# A minibinder against the loops of a bacterial L-PSP endoribonuclease

The starting design is a helical minibinder of 73 residues that sits against surface loops of a bacterial L-PSP (mRNA) endoribonuclease. Nothing here is measured in a lab: the structures and the effect of every mutation are computed predictions.

Target sequence: MNKTIISTDQAPAAIGPYSQAVKAGNFLFISGQIPIDPATGNVVAGDIQDQTRQCIKNLQAICEAAGASLRDVVKTSVFIKDMNQFARVNEIYAQYFSDEPPARACVEVSCLPKNVLVEIEAVVYIK

Starting design: SRYARFFESLTEDELRELFRRAGVSEEKRAALLAEFRAGRGLRRGLIQLARRNPDASDEEMAERVANLFENYQ

The two are predicted to dock like this:
Amino acid sequence: MNKTIISTDQAPAAIGPYSQAVKAGNFLFISGQIPIDPATGNVVAGDIQDQTRQCIKNLQAICEAAGASLRDVVKTSVFIKDMNQFARVNEIYAQYFSDEPPARACVEVSCLPKNVLVEIEAVVYIK
Amino acid sequence: SRYARFFESLTEDELRELFRRAGVSEEKRAALLAEFRAGRGLRRGLIQLARRNPDASDEEMAERVANLFENYQ
């Protein structure tokens, strides 16, 4: 089996039956990131934009642990508590995913872990 | 740091004492203990917390450990 567990202390620890990310062949599958500050273990203060930024910082740290960057992300899934806030999520998201942005889905959900406002998962292609 | 070394050698009895001090519910204690026994990310998360907070007081560390247990998914 060509499966490698990726782990970094620069992203929130995976507490439960899952990994921060798994590399299989040329693809890295990153678990959904909620906006926890890895240094404190707490959800960041602030609004959905502060939370979106922390989610993406967590994704970025995991990409870097695998020798990749956000530019190598080919798919994101955005889970949002309130779709009326999507434009505000986009404002932050566009700062990180601007050139050749990944494929994307965004869906509104009933609940997210720790009652956060946003969660983002990603798939990365590593040559 | 002394917390990183403590977590590196953490026993099940010591983990149960951390649960008690943090007020972890019985249901969550069982789940977290299963994670610990399975060798998944619980011990590594505690070590990570210690390394990221080298100057934390005992009270601050206890609070962050309790938060880590609440992050179980």
């Amino acid at each position: 089996m060509n499966k490698t567990i990726i782990s970094t202390d620069q992203a929130p620890a995976a507490i439960g039956p899952y990994s921060q990310a798994v590399k299989a062949g040329n693809f890295l599958f990153i678990s959904g990131q909620i906006p926890i500050d890895p240094a404190t273990g707490n959800v960041v203060a602030g609004d959905i934009q502060d939370q979106t930024r922390q989610c993406i910082k967590n994704l970025q740290a995991i990409c870097e642990a695998a020798g990749a960057s956000l530019r190598d992300v080919v798919k994101t899934s955005v889970f949002i508590k309130d779709m009326n806030q999507f434009a505000r999520v986009n404002e932050i998201y566009a700062q990180y995913f601007s050139d050749e942005p990944p494929a994307r889905a965004c869906v509104e959900v009933s609940c997210l872990p720790k009652n956060v406002l946003v969660e983002i998962e990603a798939v990365v292609y590593i040559k | 740091s002394r917390y990183a070394r403590f977590f590196e050698s953490l026993t099940e009895d010591e983990l149960r004492e951390l649960f008690r001090r943090a007020g972890v519910s019985e249901e969550k204690r069982a789940a977290l203990l299963a994670e610990f026994r399975a060798g998944r990310g619980l011990r590594r998360g505690l070590i990570q917390l210690a390394r990221r907070n080298p100057d934390a007081s005992d009270e601050e560390m206890a609070e962050r450990v309790a938060n880590l247990f609440e992050n179980y998914q």

The binder gathers L42, L68 and Y72 around target I15, while its E35, R40 and Y72 cover the adjoining G16–P17 segment. Its last residue, Q73, forms a backbone-to-backbone hydrogen bond with I15. Along helix 4, binder Q48 and R52 reach target D9, Q10 and A39. Along helix 5, binder R64, N67, E70 and N71 face target T40, G41, N42 and K114.

Each mutant is built on, and compared with, the best design so far, called the template. All mutated positions belong to the binder.

## Helix 5 and the loop around target T40

What's the verdict on R to L at position 64? Favourable: predicted binding improves greatly, and this mutant becomes the template. Both side chains rest against target T40, but compact, nonpolar leucine may suit the threonine's methyl group better than a long, charged arginine does. Helix 4 adjusts too. Binder L49 now meets T40, binder Q48 gains a hydrogen bond to the backbone of target P38, and binder R52 trades its bond to target Q10 for one to the backbone of D9.

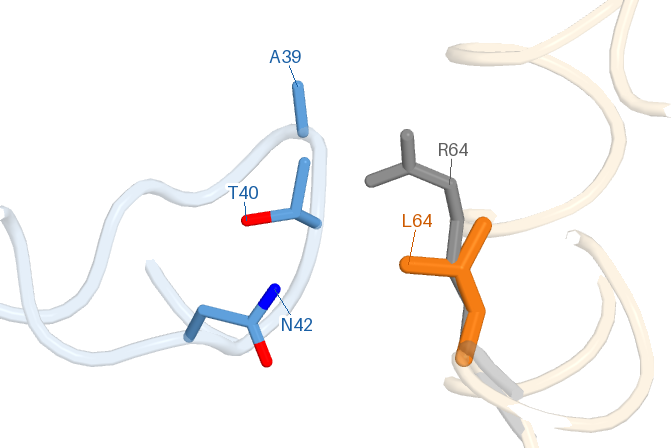
R to L at position 64, with the old side chain in gray, the new one in orange, and target A39, T40 and N42 in blue. Here and below, any dashes link polar atoms that lie close in one sampled model; only those that persist from model to model count as bonds in the text.

Is the mutant with R to F at position 52, L to R at 64, N to D at 67 and N to Y at 71 a weaker or stronger partner for the target? Much weaker, the prediction suggests. It cannot be placed reliably, so its contacts are unknown. The mutations undo the leucine and replace side chains that hydrogen-bond to target D9, G41, N42 and K114, but this mutant cannot apportion the blame.

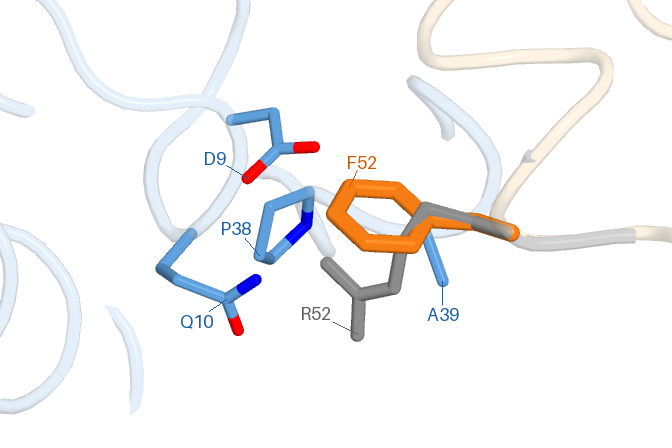
R to F at position 52, with the mutant laid onto the template's pose beside target D9, Q10, P38 and A39.

How does E to A at position 63 change affinity for the target? It is predicted to lower it. Neither residue makes lasting contact with the target, so the contacts offer no explanation.

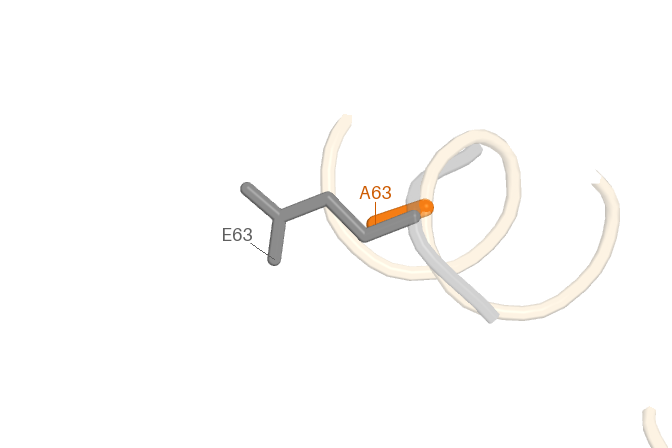
E to A at position 63, with no target residue close enough to draw.

Does N to Y at position 67 leave binding unchanged? No, predicted binding goes down sharply. Binder N67 hydrogen-bonds to target N42 and the backbone of target G41, whereas the tyrosine mutant has no dependable position on the target. A large ring probably cannot reproduce the short polar reach of the amide.

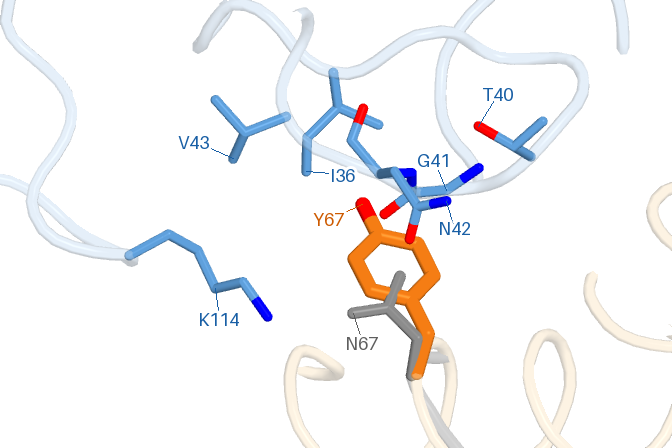
N to Y at position 67, laid onto the template's pose, with target I36, T40, G41, N42, V43 and K114.

## Helix 3 and the target's I15–P17 stretch

What's the verdict on L to H at position 32? Unfavourable, with far weaker predicted binding. Binder L32 only grazes target I15, yet with histidine the arrangement of the complex becomes uncertain. The polar ring may disturb the nonpolar surroundings of I15, or the packing of the binder's own helices.

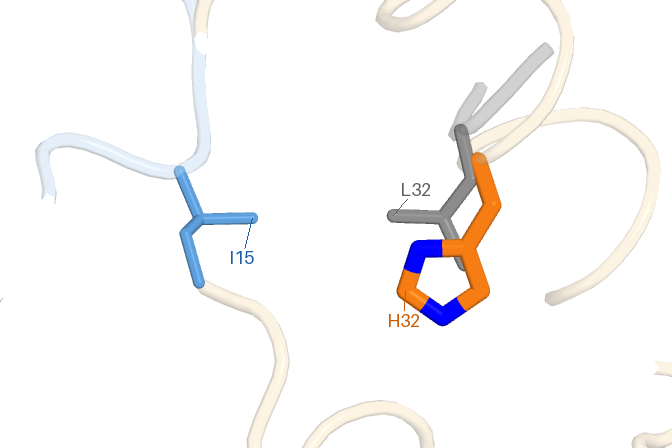
L to H at position 32, beside target I15.

Do L to I at position 10, G to D at 23, E to D at 35 and M to L at 61 together make a weaker or stronger partner? Weaker, as modelled. Only position 35 is in steady touch with the target: glutamate lies against G16 and P17, while aspartate hydrogen-bonds to the G16 backbone. Binder L42 also loses contact with target I15. That loss may matter, but it cannot be traced to any one mutation.

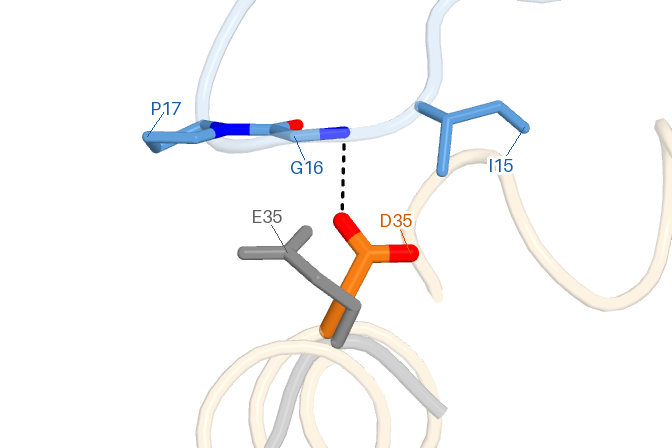
E to D at position 35, with target I15, G16 and P17.

## Along helix 5 toward target K114

How does E to S at position 70 change affinity? It raises it in the prediction, and S70 joins L64 in the template. Although E70 forms a salt bridge with target K114 in the starting design, it only brushes that lysine once L64 is present. Serine makes a hydrogen bond to it. A short, well-placed hydroxyl seems to be worth more here than a flexible opposite charge that is hardly engaged.

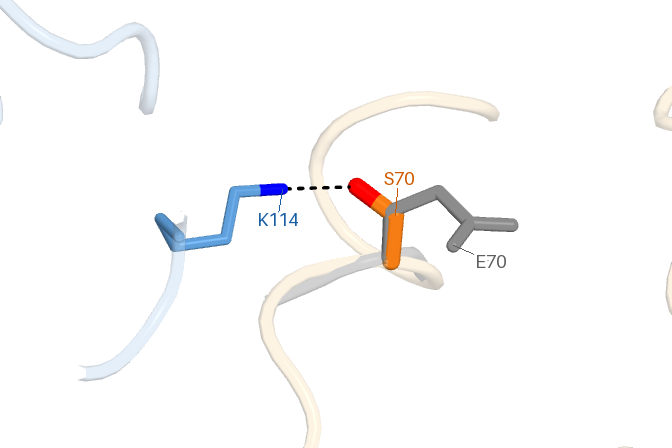
E to S at position 70, beside target K114.

Does E to Q at position 63 leave binding unchanged? No, computed binding goes down. Again, neither residue holds on to the target. Glutamine keeps roughly the size of glutamate but, like alanine, lacks its charge, so the charge may help indirectly, perhaps by steadying the binder's fold.

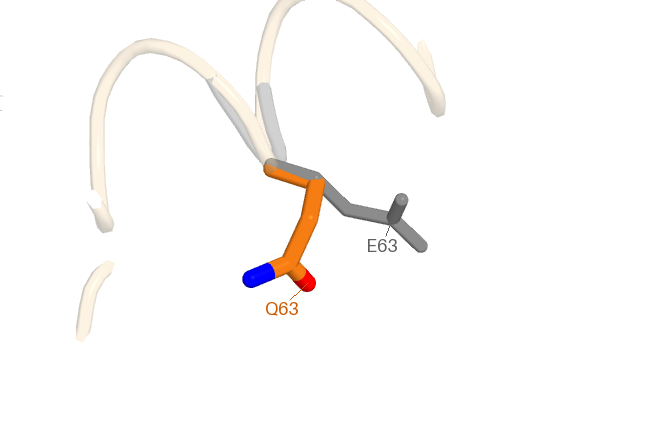
E to Q at position 63, where no target residue is near enough to show.

## Position 35 and sites behind the contact surface

What's the verdict on E to Y at position 35? Unfavourable: predicted binding is much weaker. In place of glutamate's contact with target G16 and P17, tyrosine lies against I15 and G16 and hydrogen-bonds to the backbones of A14 and G16. Meanwhile, binder R40 loses target P17 and binder L42 loses target I15. The ring appears to win its own contacts by displacing useful neighbours.

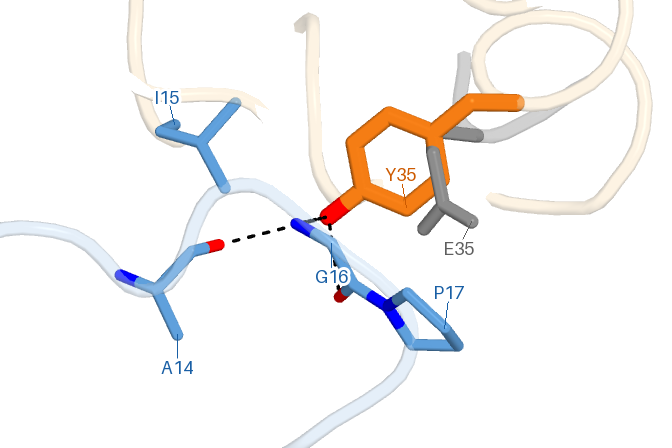
E to Y at position 35, with target A14, I15, G16 and P17.

Is the mutant with only E to D at position 35 a weaker or stronger partner? Apparently neither, as predicted binding is about the same, and the template keeps E35. Aspartate is one methylene shorter and here merely skims target G16 and P17. This suggests that glutamate's closer contact contributes little, and that the earlier loss in a mutant containing D35 involves its other mutations.

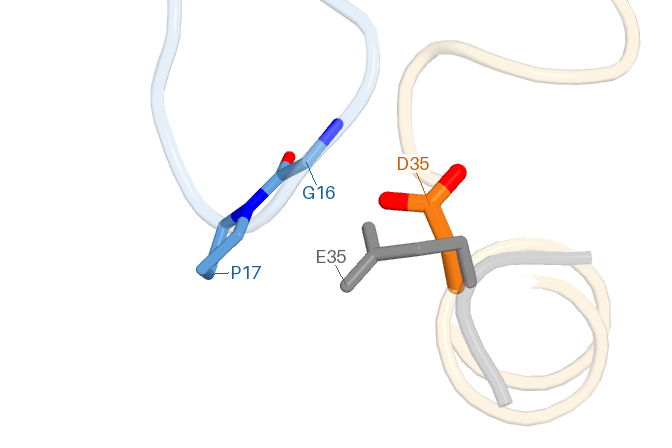
E to D at position 35, beside target G16 and P17.

How does A to V at position 4 change affinity? It is expected to leave it about where it is, and the template stays the same. This position lies in helix 1, where neither small nonpolar residue makes sustained contact with the target.

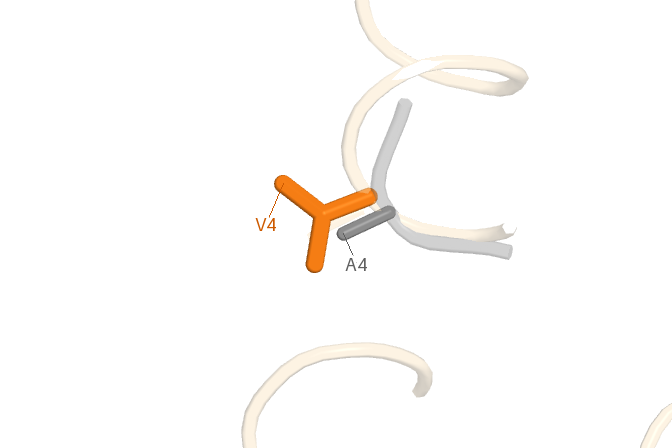
A to V at position 4, with no target residue within drawing range.

Does combining A to V at position 4, K to L at 28, A to L at 31 and E to D at 35 leave binding unchanged? No, predicted binding goes up, and all four mutations enter the template. Binder D35 hydrogen-bonds to the backbone of target G16, replacing glutamate's packing against G16 and P17. The other three positions have no stable target contact before or after. Since V4 and D35 are each neutral alone, the gain presumably comes from one or both leucines or from the combination. The leucines might firm up helix 3, but neither is tested separately.

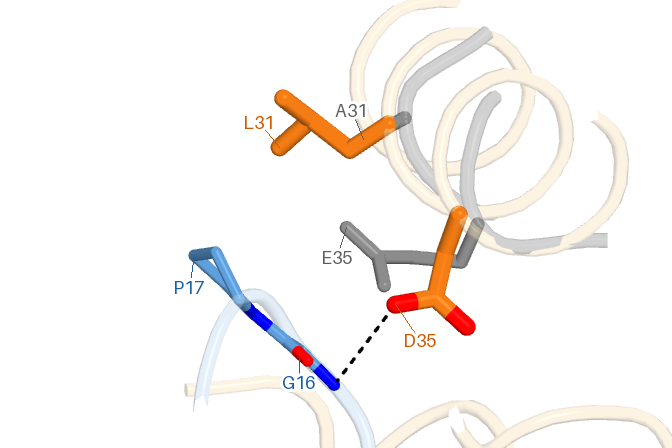
E to D at position 35 and A to L at position 31, with target G16 and P17.

## Helices 4 and 5 and the binder's tail

What's the verdict on D to Y at position 35, R to L at 44, Y to H at 72 and Q to W at 73? Unfavourable, with a large fall in predicted binding and no trustworthy placement on the target. In the template, D35 bonds to target G16, R44 grazes target S7, Y72 covers target I15 to P17, and Q73 meets target I15 and P113. Tyrosine at 35 is already costly alone on an earlier template, so the loss need not come from the tail.

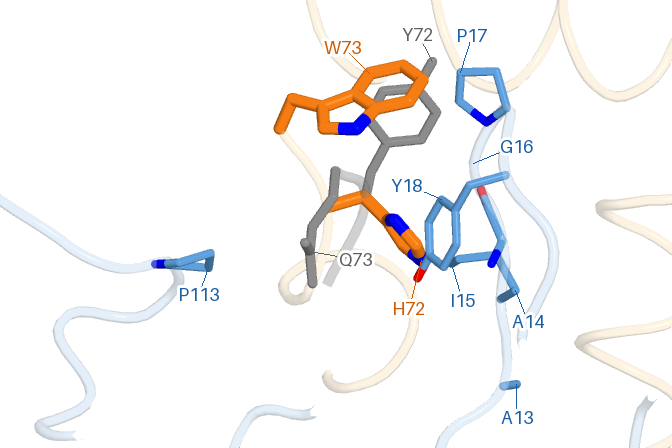
Q to W at position 73 and Y to H at position 72, with target A13 through Y18 and P113.

Does N to D at position 67 make a weaker or stronger partner? Far weaker, according to the prediction. Aspartate still hydrogen-bonds to target N42 and rests against it, but the bond to the backbone of target G41 is gone. Further away, binder Q48 loses its bond to target P38, while binder R52 gains one to target Q10. Aspartate has nearly the shape of asparagine but lacks the NH₂ group that can donate to a backbone carbonyl, which is a likely reason for the loss.

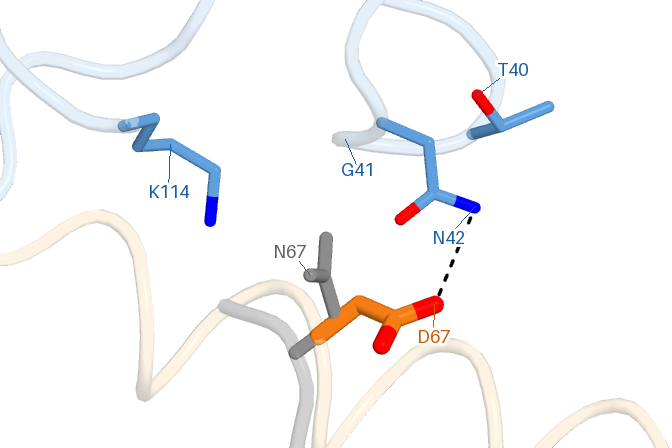
N to D at position 67, with target T40, G41, N42 and K114.

How does R to L at position 44 change affinity? It lowers computed affinity steeply. Both residues make only glancing contact with target S7. The difference shows up one helical turn away, where binder Q48 loses its hydrogen bonds to the backbones of target D9, A11 and P38. Arginine may therefore help hold Q48, or helix 4 as a whole, in position.

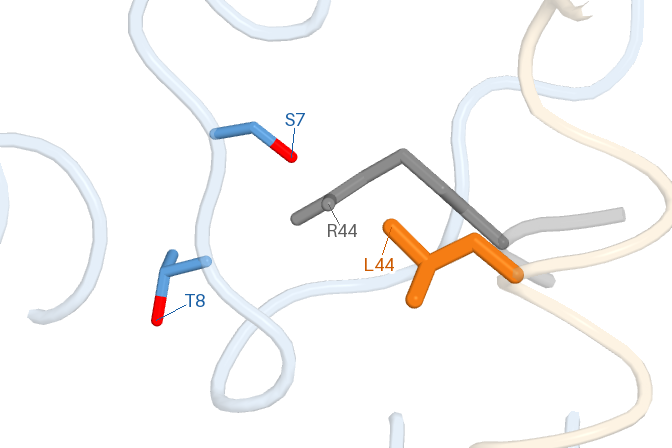
R to L at position 44, near target S7 and T8.

Does L to W at position 42 leave binding unchanged? No, modelled binding drops a long way. Leucine sits against target I15, while the tryptophan mutant yields no reliable complex. Both side chains are hydrophobic, so the trouble is probably size: the indole may not fit among the binder residues surrounding I15.

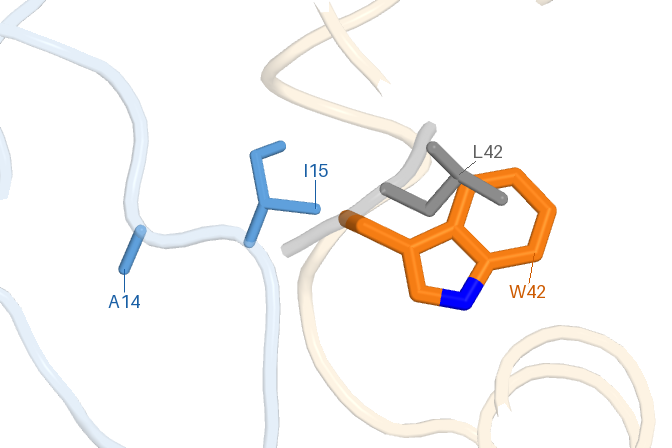
L to W at position 42, beside target A14 and I15.

What's the verdict on G to V at position 41, L to M at 68, N to M at 71 and Y to Q at 72? Unfavourable: expected binding is much weaker, and the placement is too uncertain to reveal new contacts. In the template, binder G41 lightly touches target A14 and I15, binder L68 and Y72 press on I15, and binder N71 bonds to target G41 and K114. Crowding near I15, the missing ring and the missing amide are all plausible causes, and they cannot be separated here.

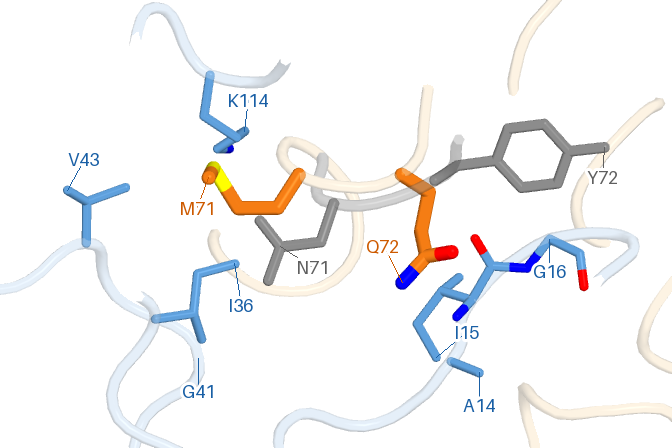
Y to Q at position 72 and N to M at position 71, laid onto the template's pose, with target A14, I15, G16, I36, G41, V43 and K114.

Is the mutant with N to L at position 67 a weaker or stronger partner? Much weaker, it appears from the prediction, with no settled position on the target. Leucine is close to asparagine in size, but its side chain cannot hydrogen-bond to target G41 or N42. Taken with tyrosine and aspartate, it suggests that this site needs a small, neutral group able to donate a hydrogen bond.

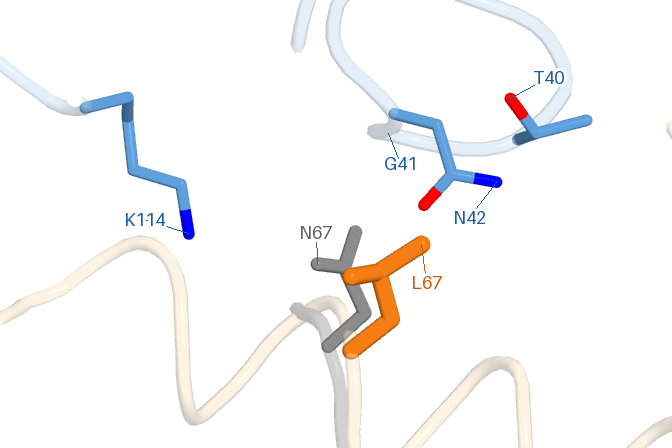
N to L at position 67, laid onto the template's pose, with target T40, G41, N42 and K114.

## The whole interface

The best design overall carries A to V at position 4, K to L at 28, A to L at 31, E to D at 35, R to L at 64 and E to S at 70. It is predicted to bind far better than the starting design, and its interface is modelled with confidence.

Final design: SRYVRFFESLTEDELRELFRRAGVSEELRALLLADFRAGRGLRRGLIQLARRNPDASDEEMAELVANLFSNYQ

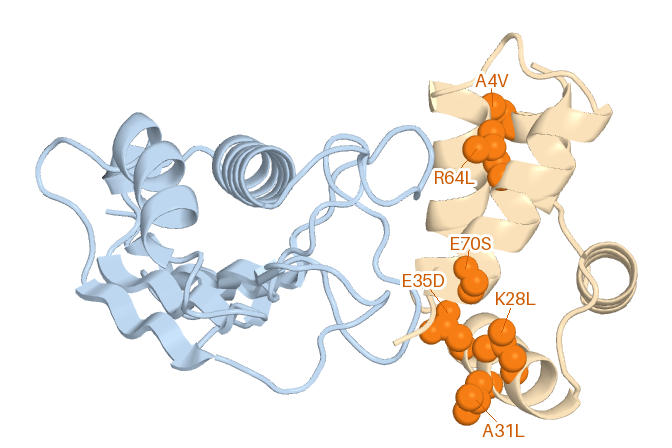
The final complex, with the target in pale blue, the binder in pale orange and the side chains that differ from the start as orange spheres.

The predictions favour a binder that surrounds target I15 with fitted hydrophobic side chains, here L42, L68 and Y72 with L32 nearby, and meets target T40 with leucine at 64. Around these patches they favour neutral polar groups: N67 and N71 for the backbone of target G41, S70 for target K114, and Q48 for the backbones of target D9, A11 and P38. The evidence is most direct at positions 32, 42, 64, 67 and 70, which are each mutated alone. Either acidic residue serves at 35, with aspartate doing best alongside V4, L28 and L31.

The predictions disfavour bulky rings at 35, 42 and 67, histidine at 32, and trading the amide of N67 for either a charge or a hydrocarbon. They also favour keeping binder R44 and E63, which make little or no contact with the target yet lower predicted binding in every replacement tried.